# Binding a basic loop: a nanobody against a rhodanese-like protein

A lone cysteine sits in the loop at the heart of this site, with arginines and lysines crowded around it. In rhodaneses, such a cysteine typically carries sulfur during catalysis. The target is a rhodanese-related sulfurtransferase from Flavobacteriaceae, and the binder is a nanobody. Every structure and every binding outcome below was computed; none was measured at the bench.

Target sequence: MRSLLSVLIINLFFSCTNAQEDKSISTIALKKIVSKNNIQLLDVRTPKEIDEGYIIGARFANFYDKDFYKNASSQLDKSKPVYLYCRSGKRSEKSAKILQENGFVTFNVIGGYNQWKKENN

Starting nanobody: QVQLQESGGGLVQAGDSLRLSCTTSGSTDDIAAVGWFRQAPGEEREFGASISDSGSTKYADSVKGRFTISRDNAKNTVYLQMNSLKAEDTAVYYCAASDYDGLDAVREVDYWGQGTQVTVSS

In silico complex, binder last:
Amino acid sequence: MRSLLSVLIINLFFSCTNAQEDKSISTIALKKIVSKNNIQLLDVRTPKEIDEGYIIGARFANFYDKDFYKNASSQLDKSKPVYLYCRSGKRSEKSAKILQENGFVTFNVIGGYNQWKKENN
Amino acid sequence: QVQLQESGGGLVQAGDSLRLSCTTSGSTDDIAAVGWFRQAPGEEREFGASISDSGSTKYADSVKGRFTISRDNAKNTVYLQMNSLKAEDTAVYYCAASDYDGLDAVREVDYWGQGTQVTVSS
Repeated sequence: MRSLLSVLIINLFFSCTNAQEDKSISTIALKKIVSKNNIQLLDVRTPKEIDEGYIIGARFANFYDKDFYKNASSQLDKSKPVYLYCRSGKRSEKSAKILQENGFVTFNVIGGYNQWKKENN
Repeated sequence: QVQLQESGGGLVQAGDSLRLSCTTSGSTDDIAAVGWFRQAPGEEREFGASISDSGSTKYADSVKGRFTISRDNAKNTVYLQMNSLKAEDTAVYYCAASDYDGLDAVREVDYWGQGTQVTVSS
């Protein structure tokens, strides 16, 4: 009886861990949900890049800022998914891992702002 | 997938010049800067120079005035002209590429080349 309860608890924790796997979303799919829903969209690019253009509705936290996590997490609700983008996907992939380590569910936008621009010209 | 191919390393005397080349290939649309980092034996990899897609350049203080970075877009090649070489310039030189146009730190690098040895003898 005691060993069965221990096995059940371990299985529940493994199930929670599996819910934190890396996920991605296309810019096409992102466009549909941004137009229809109030989502948590995080742009992790630099201020210079943001001054040149961004996805309307995005919140901002520079990945290269030493306070990146503090700045990002203060704008985000852990109970809802976070959609992350950068210029190409590299910084947002790294940002997603930092957020996931702290309990967020994240989606990385494939192709980043570069791909978004191509589709919205 | 981006591939970086260095060439031009070798053995030279102090005071000599040497030109390194880095050719980029693959999915290069997202590269905003290419640069050179170097690693002397027993040391950490350090920034040398970089050039952005807009043509802006950066140099580490240790190489400023002696090294010149340039780009030939027709050949997808970035060059490092190294003049007045010193023994302390002896290192493996790595080409690096980043989606960040302000590339000057290891943590900003997205792709590395395999490196080319530069040896400067006294």

Residues are numbered sequentially along each chain. On the target, the cysteine is Cys86, followed by Arg87, Ser88 and Gly89, then Lys90, Arg91 and Lys94 on a helix. Tyr64 offers an aromatic surface nearby, and Lys48 and Glu49 lie on another helix. The starting nanobody met this surface mostly with its third loop (CDR3), including Asp99, Tyr100 and Asp110, and with part of its first (CDR1). Each mutant below is compared with the template, meaning the best design so far.

## Aspartate 30 to tryptophan, glycine 102 to glutamate

Following aspartate 30 to tryptophan in CDR1 and glycine 102 to glutamate in CDR3, the mutant was predicted to bind the target more tightly, and it became the template. Asp30 had touched Ser88 and hydrogen-bonded to Asn114. Trp30 instead packed on Lys90, while its backbone hydrogen-bonded to Arg87. Gly102 had no steady contact; Glu102 formed a salt bridge with Lys48, replacing one from the binder's Asp101. An acid facing a lysine is a plausible gain, but the two replacements were not separated.

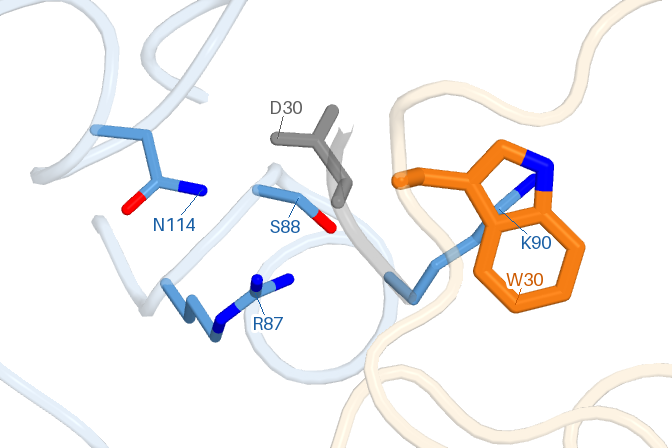
Aspartate 30 to tryptophan near target residues Arg87, Ser88, Lys90 and Asn114, with the old side chain gray, the new one orange and the target blue. In every panel, a dashed line is a polar contact in that particular model; the text goes by what most predictions agree on, which may be fewer bonds.

## Serine 98 to tyrosine, aspartate 99 to glutamate

With serine 98 to tyrosine and aspartate 99 to glutamate present, the binder's hold on the target was predicted to loosen greatly, so the template stayed. Ser98 had made only marginal contact with Tyr64. Asp99 was busier, with a salt bridge to Arg91, a hydrogen bond to Ser88 and packing on Lys90. The model found no reliable placement for the mutant. Glutamate keeps the charge, so the extra length or the bulky tyrosine may have been the problem.

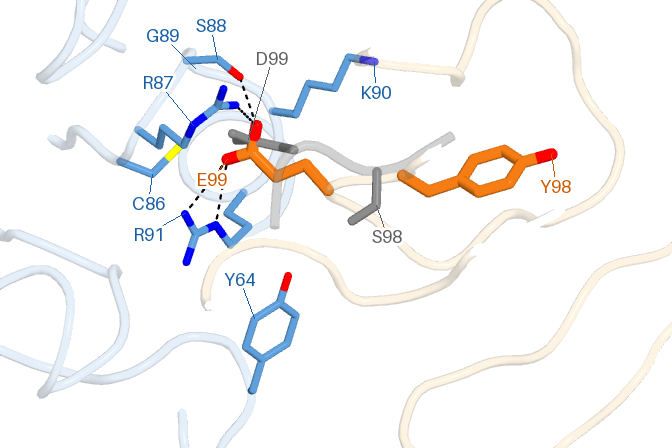
Serine 98 to tyrosine and aspartate 99 to glutamate, beside target residues Tyr64, Arg87, Ser88 and Arg91.

## Aspartate 29 to serine, aspartate 101 to glutamate

With aspartate 29 to serine and aspartate 101 to glutamate, the mutant likely ranked above the template as a binder, and it took over that role. Neither position, one in CDR1 and the other in CDR3, had a steady target contact before or after the change. The contacts therefore do not explain the predicted gain, and it cannot be assigned to either replacement.

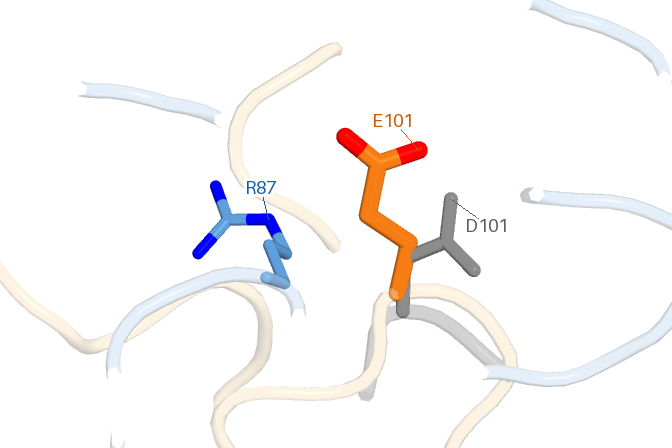
Aspartate 101 to glutamate, with target residue Arg87 drawn.

## Arginine 107 to glycine, aspartate 110 to lysine

Following arginine 107 to glycine and aspartate 110 to lysine, both in CDR3, the mutant was predicted to bind the target much less tightly. The template was kept. Arg107 had only grazed Tyr64, but Asp110 had packed on Lys90 and paired with Lys94. No dependable arrangement emerged for the mutant. A lysine at 110 would bring positive charge towards two target lysines, a likely source of repulsion, though the loss of Arg107 may also have mattered.

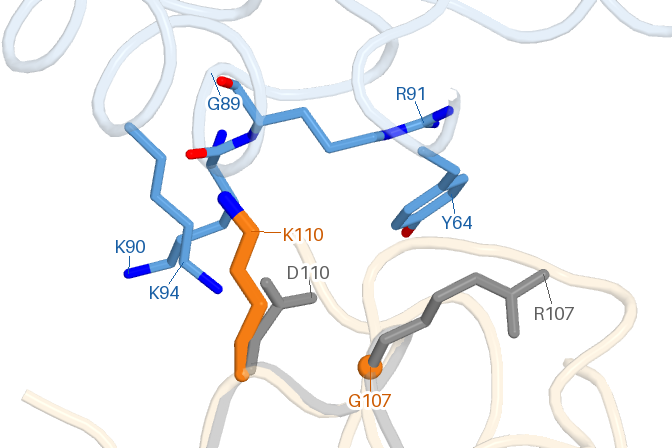
Arginine 107 to glycine and aspartate 110 to lysine, laid onto the earlier design's pose near target residues Tyr64, Lys90 and Lys94.

## Arginine 107 to methionine, tyrosine 111 to alanine

With arginine 107 to methionine and tyrosine 111 to alanine present, the binder's hold was predicted to tighten, and the mutant became the template. Met107 packed on Tyr64, which Arg107 had hardly met. Position 111, also in CDR3, had no steady contact with either side chain. Methionine's nonpolar chain plausibly suits an aromatic ring, but the pair was never split.

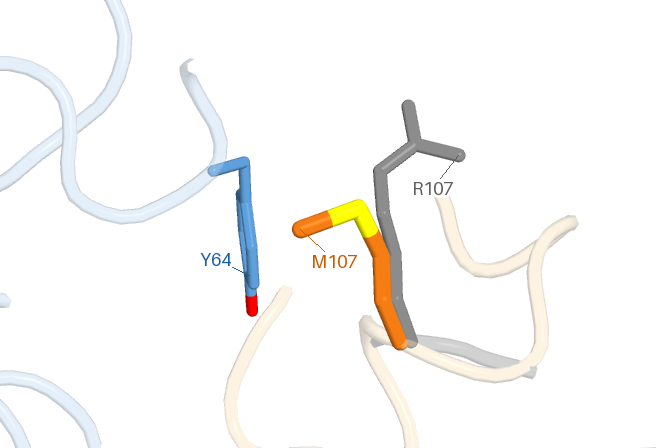
Arginine 107 to methionine beside target residue Tyr64.

## Glutamate 108 to aspartate

With glutamate 108 to aspartate, the mutant likely ranked far below the template as a binder, which therefore stayed. Glu108, in CDR3, had packed on Tyr64. For the mutant, the binding arrangement could not be predicted with assurance. The charge was unchanged and this was the only replacement, so the shorter side chain is the natural suspect: it may cover the tyrosine less well.

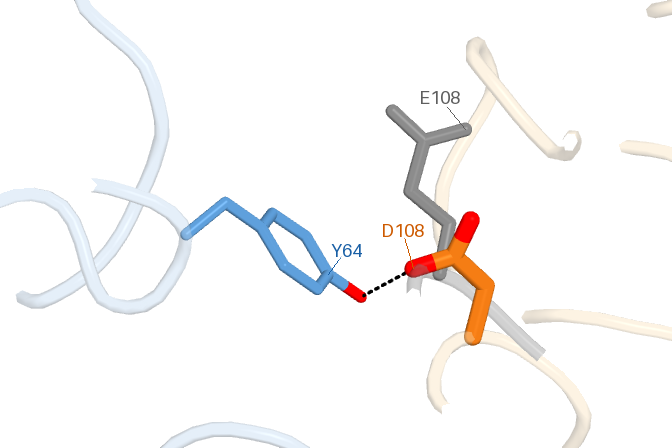
Glutamate 108 to aspartate beside target residue Tyr64.

## Alanine 32 to proline, glutamate 102 to aspartate

Following alanine 32 to proline in CDR1 and glutamate 102 to aspartate in CDR3, the mutant was predicted to bind the target much less tightly, and it was set aside. Pro32 still packed on Arg87, as Ala32 had. Asp102 kept the salt bridge with Lys48 but lost the packing against it. Elsewhere, Trp30's backbone hydrogen bond to Arg87 disappeared, and the binder's Glu101 came close to the target's Glu52, two like charges. Which replacement did the harm is unclear.

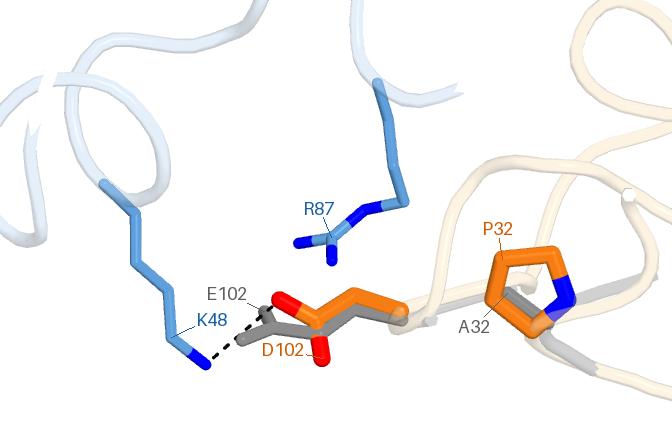
Alanine 32 to proline and glutamate 102 to aspartate, near target residues Arg87 and Lys48.

## Aspartate 99 to phenylalanine, glutamate 102 to leucine

With aspartate 99 to phenylalanine and glutamate 102 to leucine present, the binder's hold was predicted to loosen greatly, leaving the template in place. Asp99 had served Ser88, Lys90 and Arg91, while Glu102 had packed on and paired with Lys48. The mutant had no trustworthy predicted placement. Two acids facing basic residues became nonpolar at once, and that loss of charge pairing probably hurt.

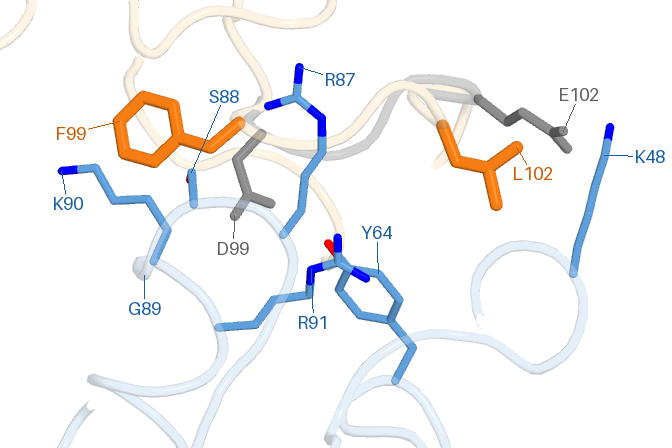
Aspartate 99 to phenylalanine and glutamate 102 to leucine, laid onto the earlier design's pose near target residues Lys48, Ser88 and Arg91.

## Tryptophan 30 to leucine, glutamate 108 to leucine

With tryptophan 30 to leucine and glutamate 108 to leucine, the mutant likely ranked far below the template as a binder and was not carried forward. Trp30 had packed on Lys90, and Glu108 on Tyr64. The prediction gave no clear view of how the mutant would sit. Leucine is smaller than tryptophan and may cover less of Lys90, but the change at 108 clouds the result.

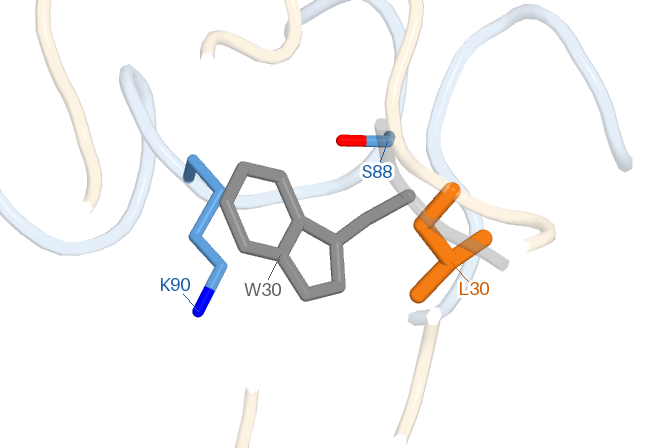
Tryptophan 30 to leucine, laid onto the earlier design's pose near target residues Ser88 and Lys90.

## Tyrosine 100 to leucine, glutamate 108 to tyrosine

Following tyrosine 100 to leucine and glutamate 108 to tyrosine, the mutant was predicted to bind the target much less tightly, so the template remained. Tyr100 had packed on Thr46, Glu49 and Tyr64. Here the whole binder shifted: Leu100 packed on Lys90 and Lys94, and Tyr108 made a backbone hydrogen bond to Lys90. Trp30 moved from Lys90 to Glu49, and Ala32 left Arg87. The new contacts apparently did not repay the old ones.

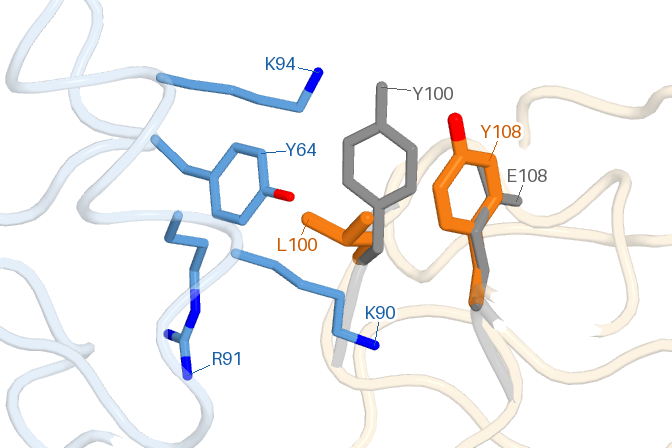
Tyrosine 100 to leucine and glutamate 108 to tyrosine, with the old binder laid onto the new pose near target residues Tyr64, Lys90 and Lys94.

## Tryptophan 30 to asparagine, aspartate 99 to glutamine

With tryptophan 30 to asparagine and aspartate 99 to glutamine present, the binder's hold was predicted to loosen greatly, and the template was unchanged. The packing of Trp30 on Lys90 and the salt bridge from Asp99 to Arg91 were both at stake, and the modelled placement was too uncertain to read new contacts from. Glutamine is polar but uncharged, so it cannot replace that salt bridge. The share due to position 30 is unknown.

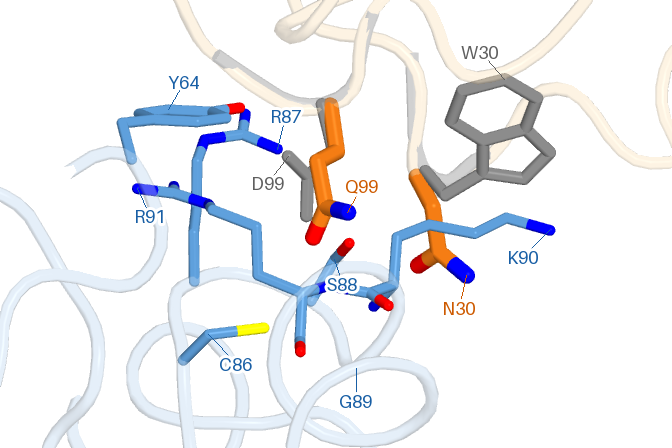
Tryptophan 30 to asparagine and aspartate 99 to glutamine, laid onto the earlier design's pose near target residues Arg87, Ser88, Lys90 and Arg91.

## Glutamate 108 to lysine

With glutamate 108 to lysine, the mutant likely ranked above the template as a binder, and it became the new template. Lys108 still packed on Tyr64. Around it, Tyr100 gained a hydrogen bond to Thr46 and Glu101 a salt bridge with Lys48, while Glu102 no longer packed on Lys48. Lysine's long chain can plausibly cover the aromatic ring despite the reversed charge.

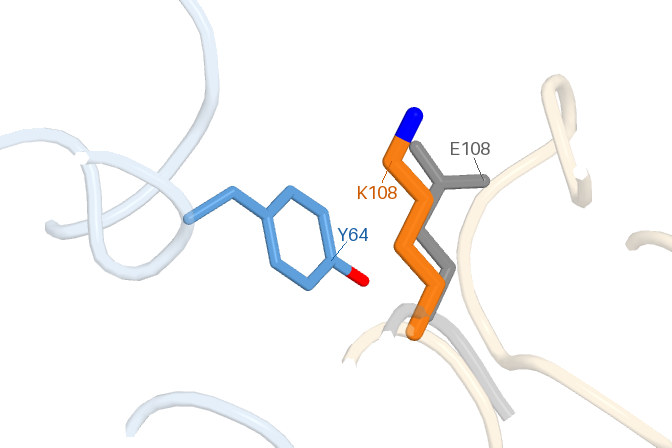
Glutamate 108 to lysine beside target residue Tyr64.

## Tryptophan 30 to asparagine, valine 109 to aspartate

Following tryptophan 30 to asparagine and valine 109 to aspartate, the mutant was predicted to bind the target much less tightly. It was dropped. Val109, in CDR3, had made a backbone hydrogen bond to Lys94, and Trp30 had packed on Lys90. No settled arrangement was predicted for the mutant. Asparagine lacks tryptophan's broad aromatic surface, a possible reason, but the new acid at 109 cannot be excluded.

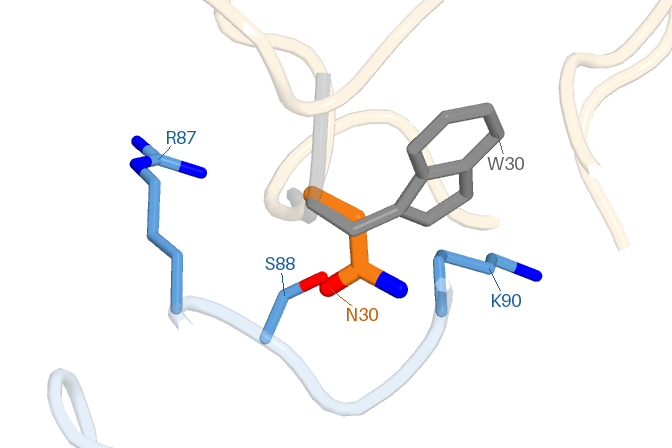
Tryptophan 30 to asparagine, laid onto the earlier design's pose near target residues Arg87, Ser88 and Lys90.

## Aspartate 110 to phenylalanine

With aspartate 110 to phenylalanine present, the binder's hold was predicted to loosen greatly, and the template stood. Asp110 had packed on Lys90 and formed a salt bridge with Lys94. The mutant's position on the target could not be modelled reliably. As the only replacement, it points to position 110 itself: phenylalanine has no charge to offer Lys94.

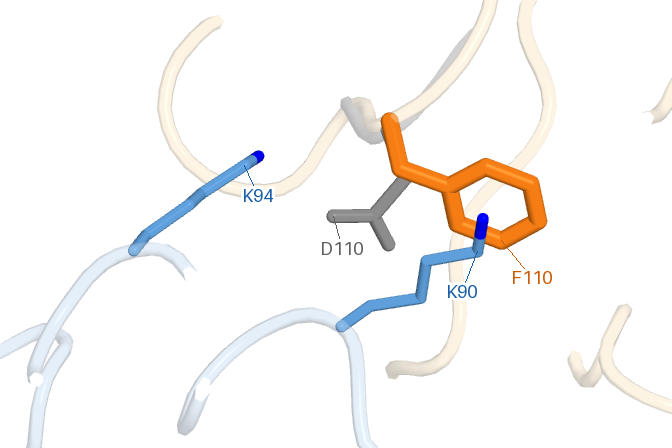
Aspartate 110 to phenylalanine, laid onto the earlier design's pose near target residues Lys90 and Lys94.

## Aspartate 99 to valine, valine 109 to leucine

With aspartate 99 to valine and valine 109 to leucine, the mutant likely ranked far below the template as a binder, so nothing was carried forward. Asp99 had contacted Arg87 through its backbone, along with Ser88, Lys90 and Arg91; Val109 had a backbone hydrogen bond to Lys94. The mutant's placement was left unresolved. Valine cannot form a salt bridge with Arg91, which may account for part of the loss.

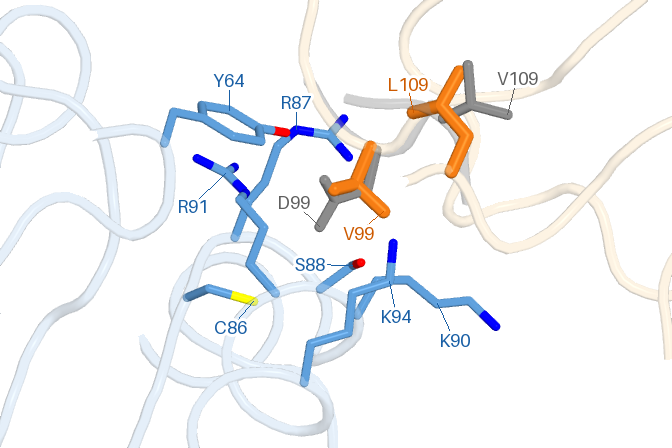
Aspartate 99 to valine and valine 109 to leucine, laid onto the earlier design's pose near target residues Ser88, Arg91 and Lys94.

## Tyrosine 100 to glutamine

Following tyrosine 100 to glutamine, the mutant was predicted to bind the target much less tightly, and the template held its place. Tyr100 had packed on Thr46, Glu49, Tyr64 and Arg91 and hydrogen-bonded to Thr46. Gln100 kept packing on Tyr64 and gained a hydrogen bond to Glu49, but the salt bridge between Glu101 and Lys48 was lost. Without an aromatic ring, glutamine probably fills this spot less well.

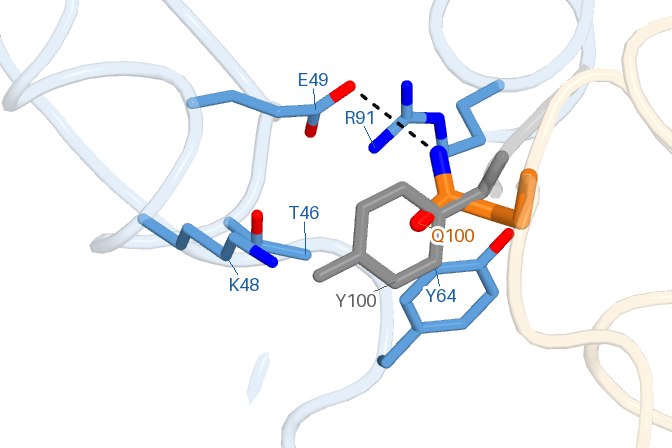
Tyrosine 100 to glutamine, near target residues Thr46, Lys48, Glu49, Tyr64 and Arg91.

## Aspartate 99 to glycine, tyrosine 100 to arginine

With aspartate 99 to glycine and tyrosine 100 to arginine present, the binder's hold was predicted to loosen greatly; the template was retained. These neighbors had together reached Thr46, Glu49, Tyr64, Ser88, Lys90 and Arg91. For the mutant, no firm placement was found. An acid was removed and a positive charge added beside a basic surface, which plausibly worked against binding.

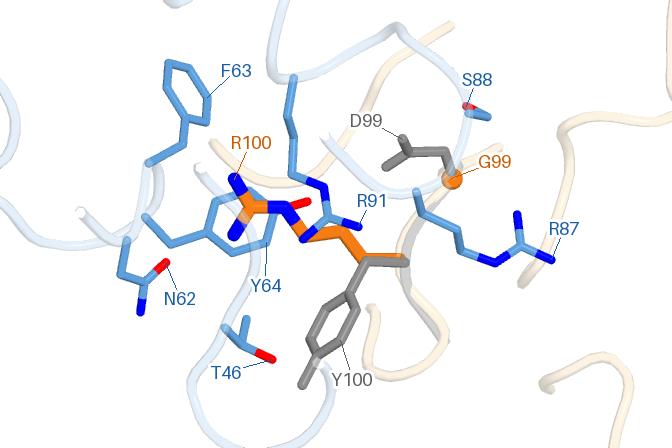
Aspartate 99 to glycine and tyrosine 100 to arginine, laid onto the earlier design's pose near target residues Thr46, Tyr64, Ser88 and Arg91.

## Methionine 107 to arginine, lysine 108 to alanine

With methionine 107 to arginine and lysine 108 to alanine, the mutant likely ranked far below the template as a binder and was not kept. Arg107 gave up packing on Tyr64 for a hydrogen bond to the backbone of Phe63. Ala108 still packed on Tyr64, though with a much smaller side chain. Less nonpolar cover over the tyrosine may explain the loss, without showing which replacement mattered more.

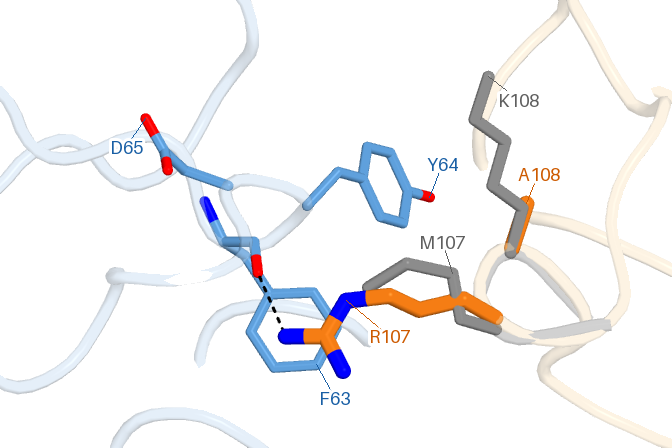
Methionine 107 to arginine and lysine 108 to alanine, near target residues Phe63 and Tyr64.

## The design that came out ahead

The best design overall was the mutant made by glutamate 108 to lysine, carrying all the earlier replacements that were kept. It was predicted to bind far more tightly than the starting nanobody.

Final nanobody: QVQLQESGGGLVQAGDSLRLSCTTSGSTSWIAAVGWFRQAPGEEREFGASISDSGSTKYADSVKGRFTISRDNAKNTVYLQMNSLKAEDTAVYYCAASDYEELDAVMKVDAWGQGTQVTVSS

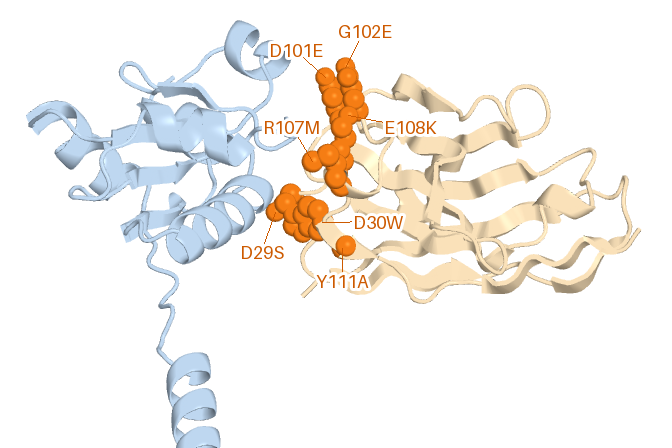
The whole final complex, with the target pale blue, the binder pale orange and the side chains that differ from the start shown as orange spheres.

## What this target wants from a binder

The predictions favor acids against the basic helix. Aspartate 110, facing Lys90 and Lys94, has the cleaner support, since phenylalanine alone was predicted to be costly there. Aspartate 99, facing Ser88, Lys90 and Arg91, was never changed alone, but all five mutants that lost it fell far behind. Even glutamate did not rescue it in the pair tried.

Near Tyr64, they favor an aromatic side chain at 100 and a long one at 108. Lysine at 108 did better than glutamate, and aspartate did much worse. Methionine at 107 looks suitable, although it arrived alongside another change.

Tryptophan at 30 appears useful against Lys90, and glutamates at 101 and 102 can pair with Lys48, but the evidence for all three comes from combined replacements. Valine 109 is best left alone for now, as both mutants that changed it were predicted to bind poorly, again in pairs.

What to avoid follows from this: giving up the acids that face Lys90, Arg91 and Lys94, adding positive charge at 100 or 110, and trimming the side chains that cover Tyr64. Positive charge is not ruled out everywhere, as lysine 108 shows.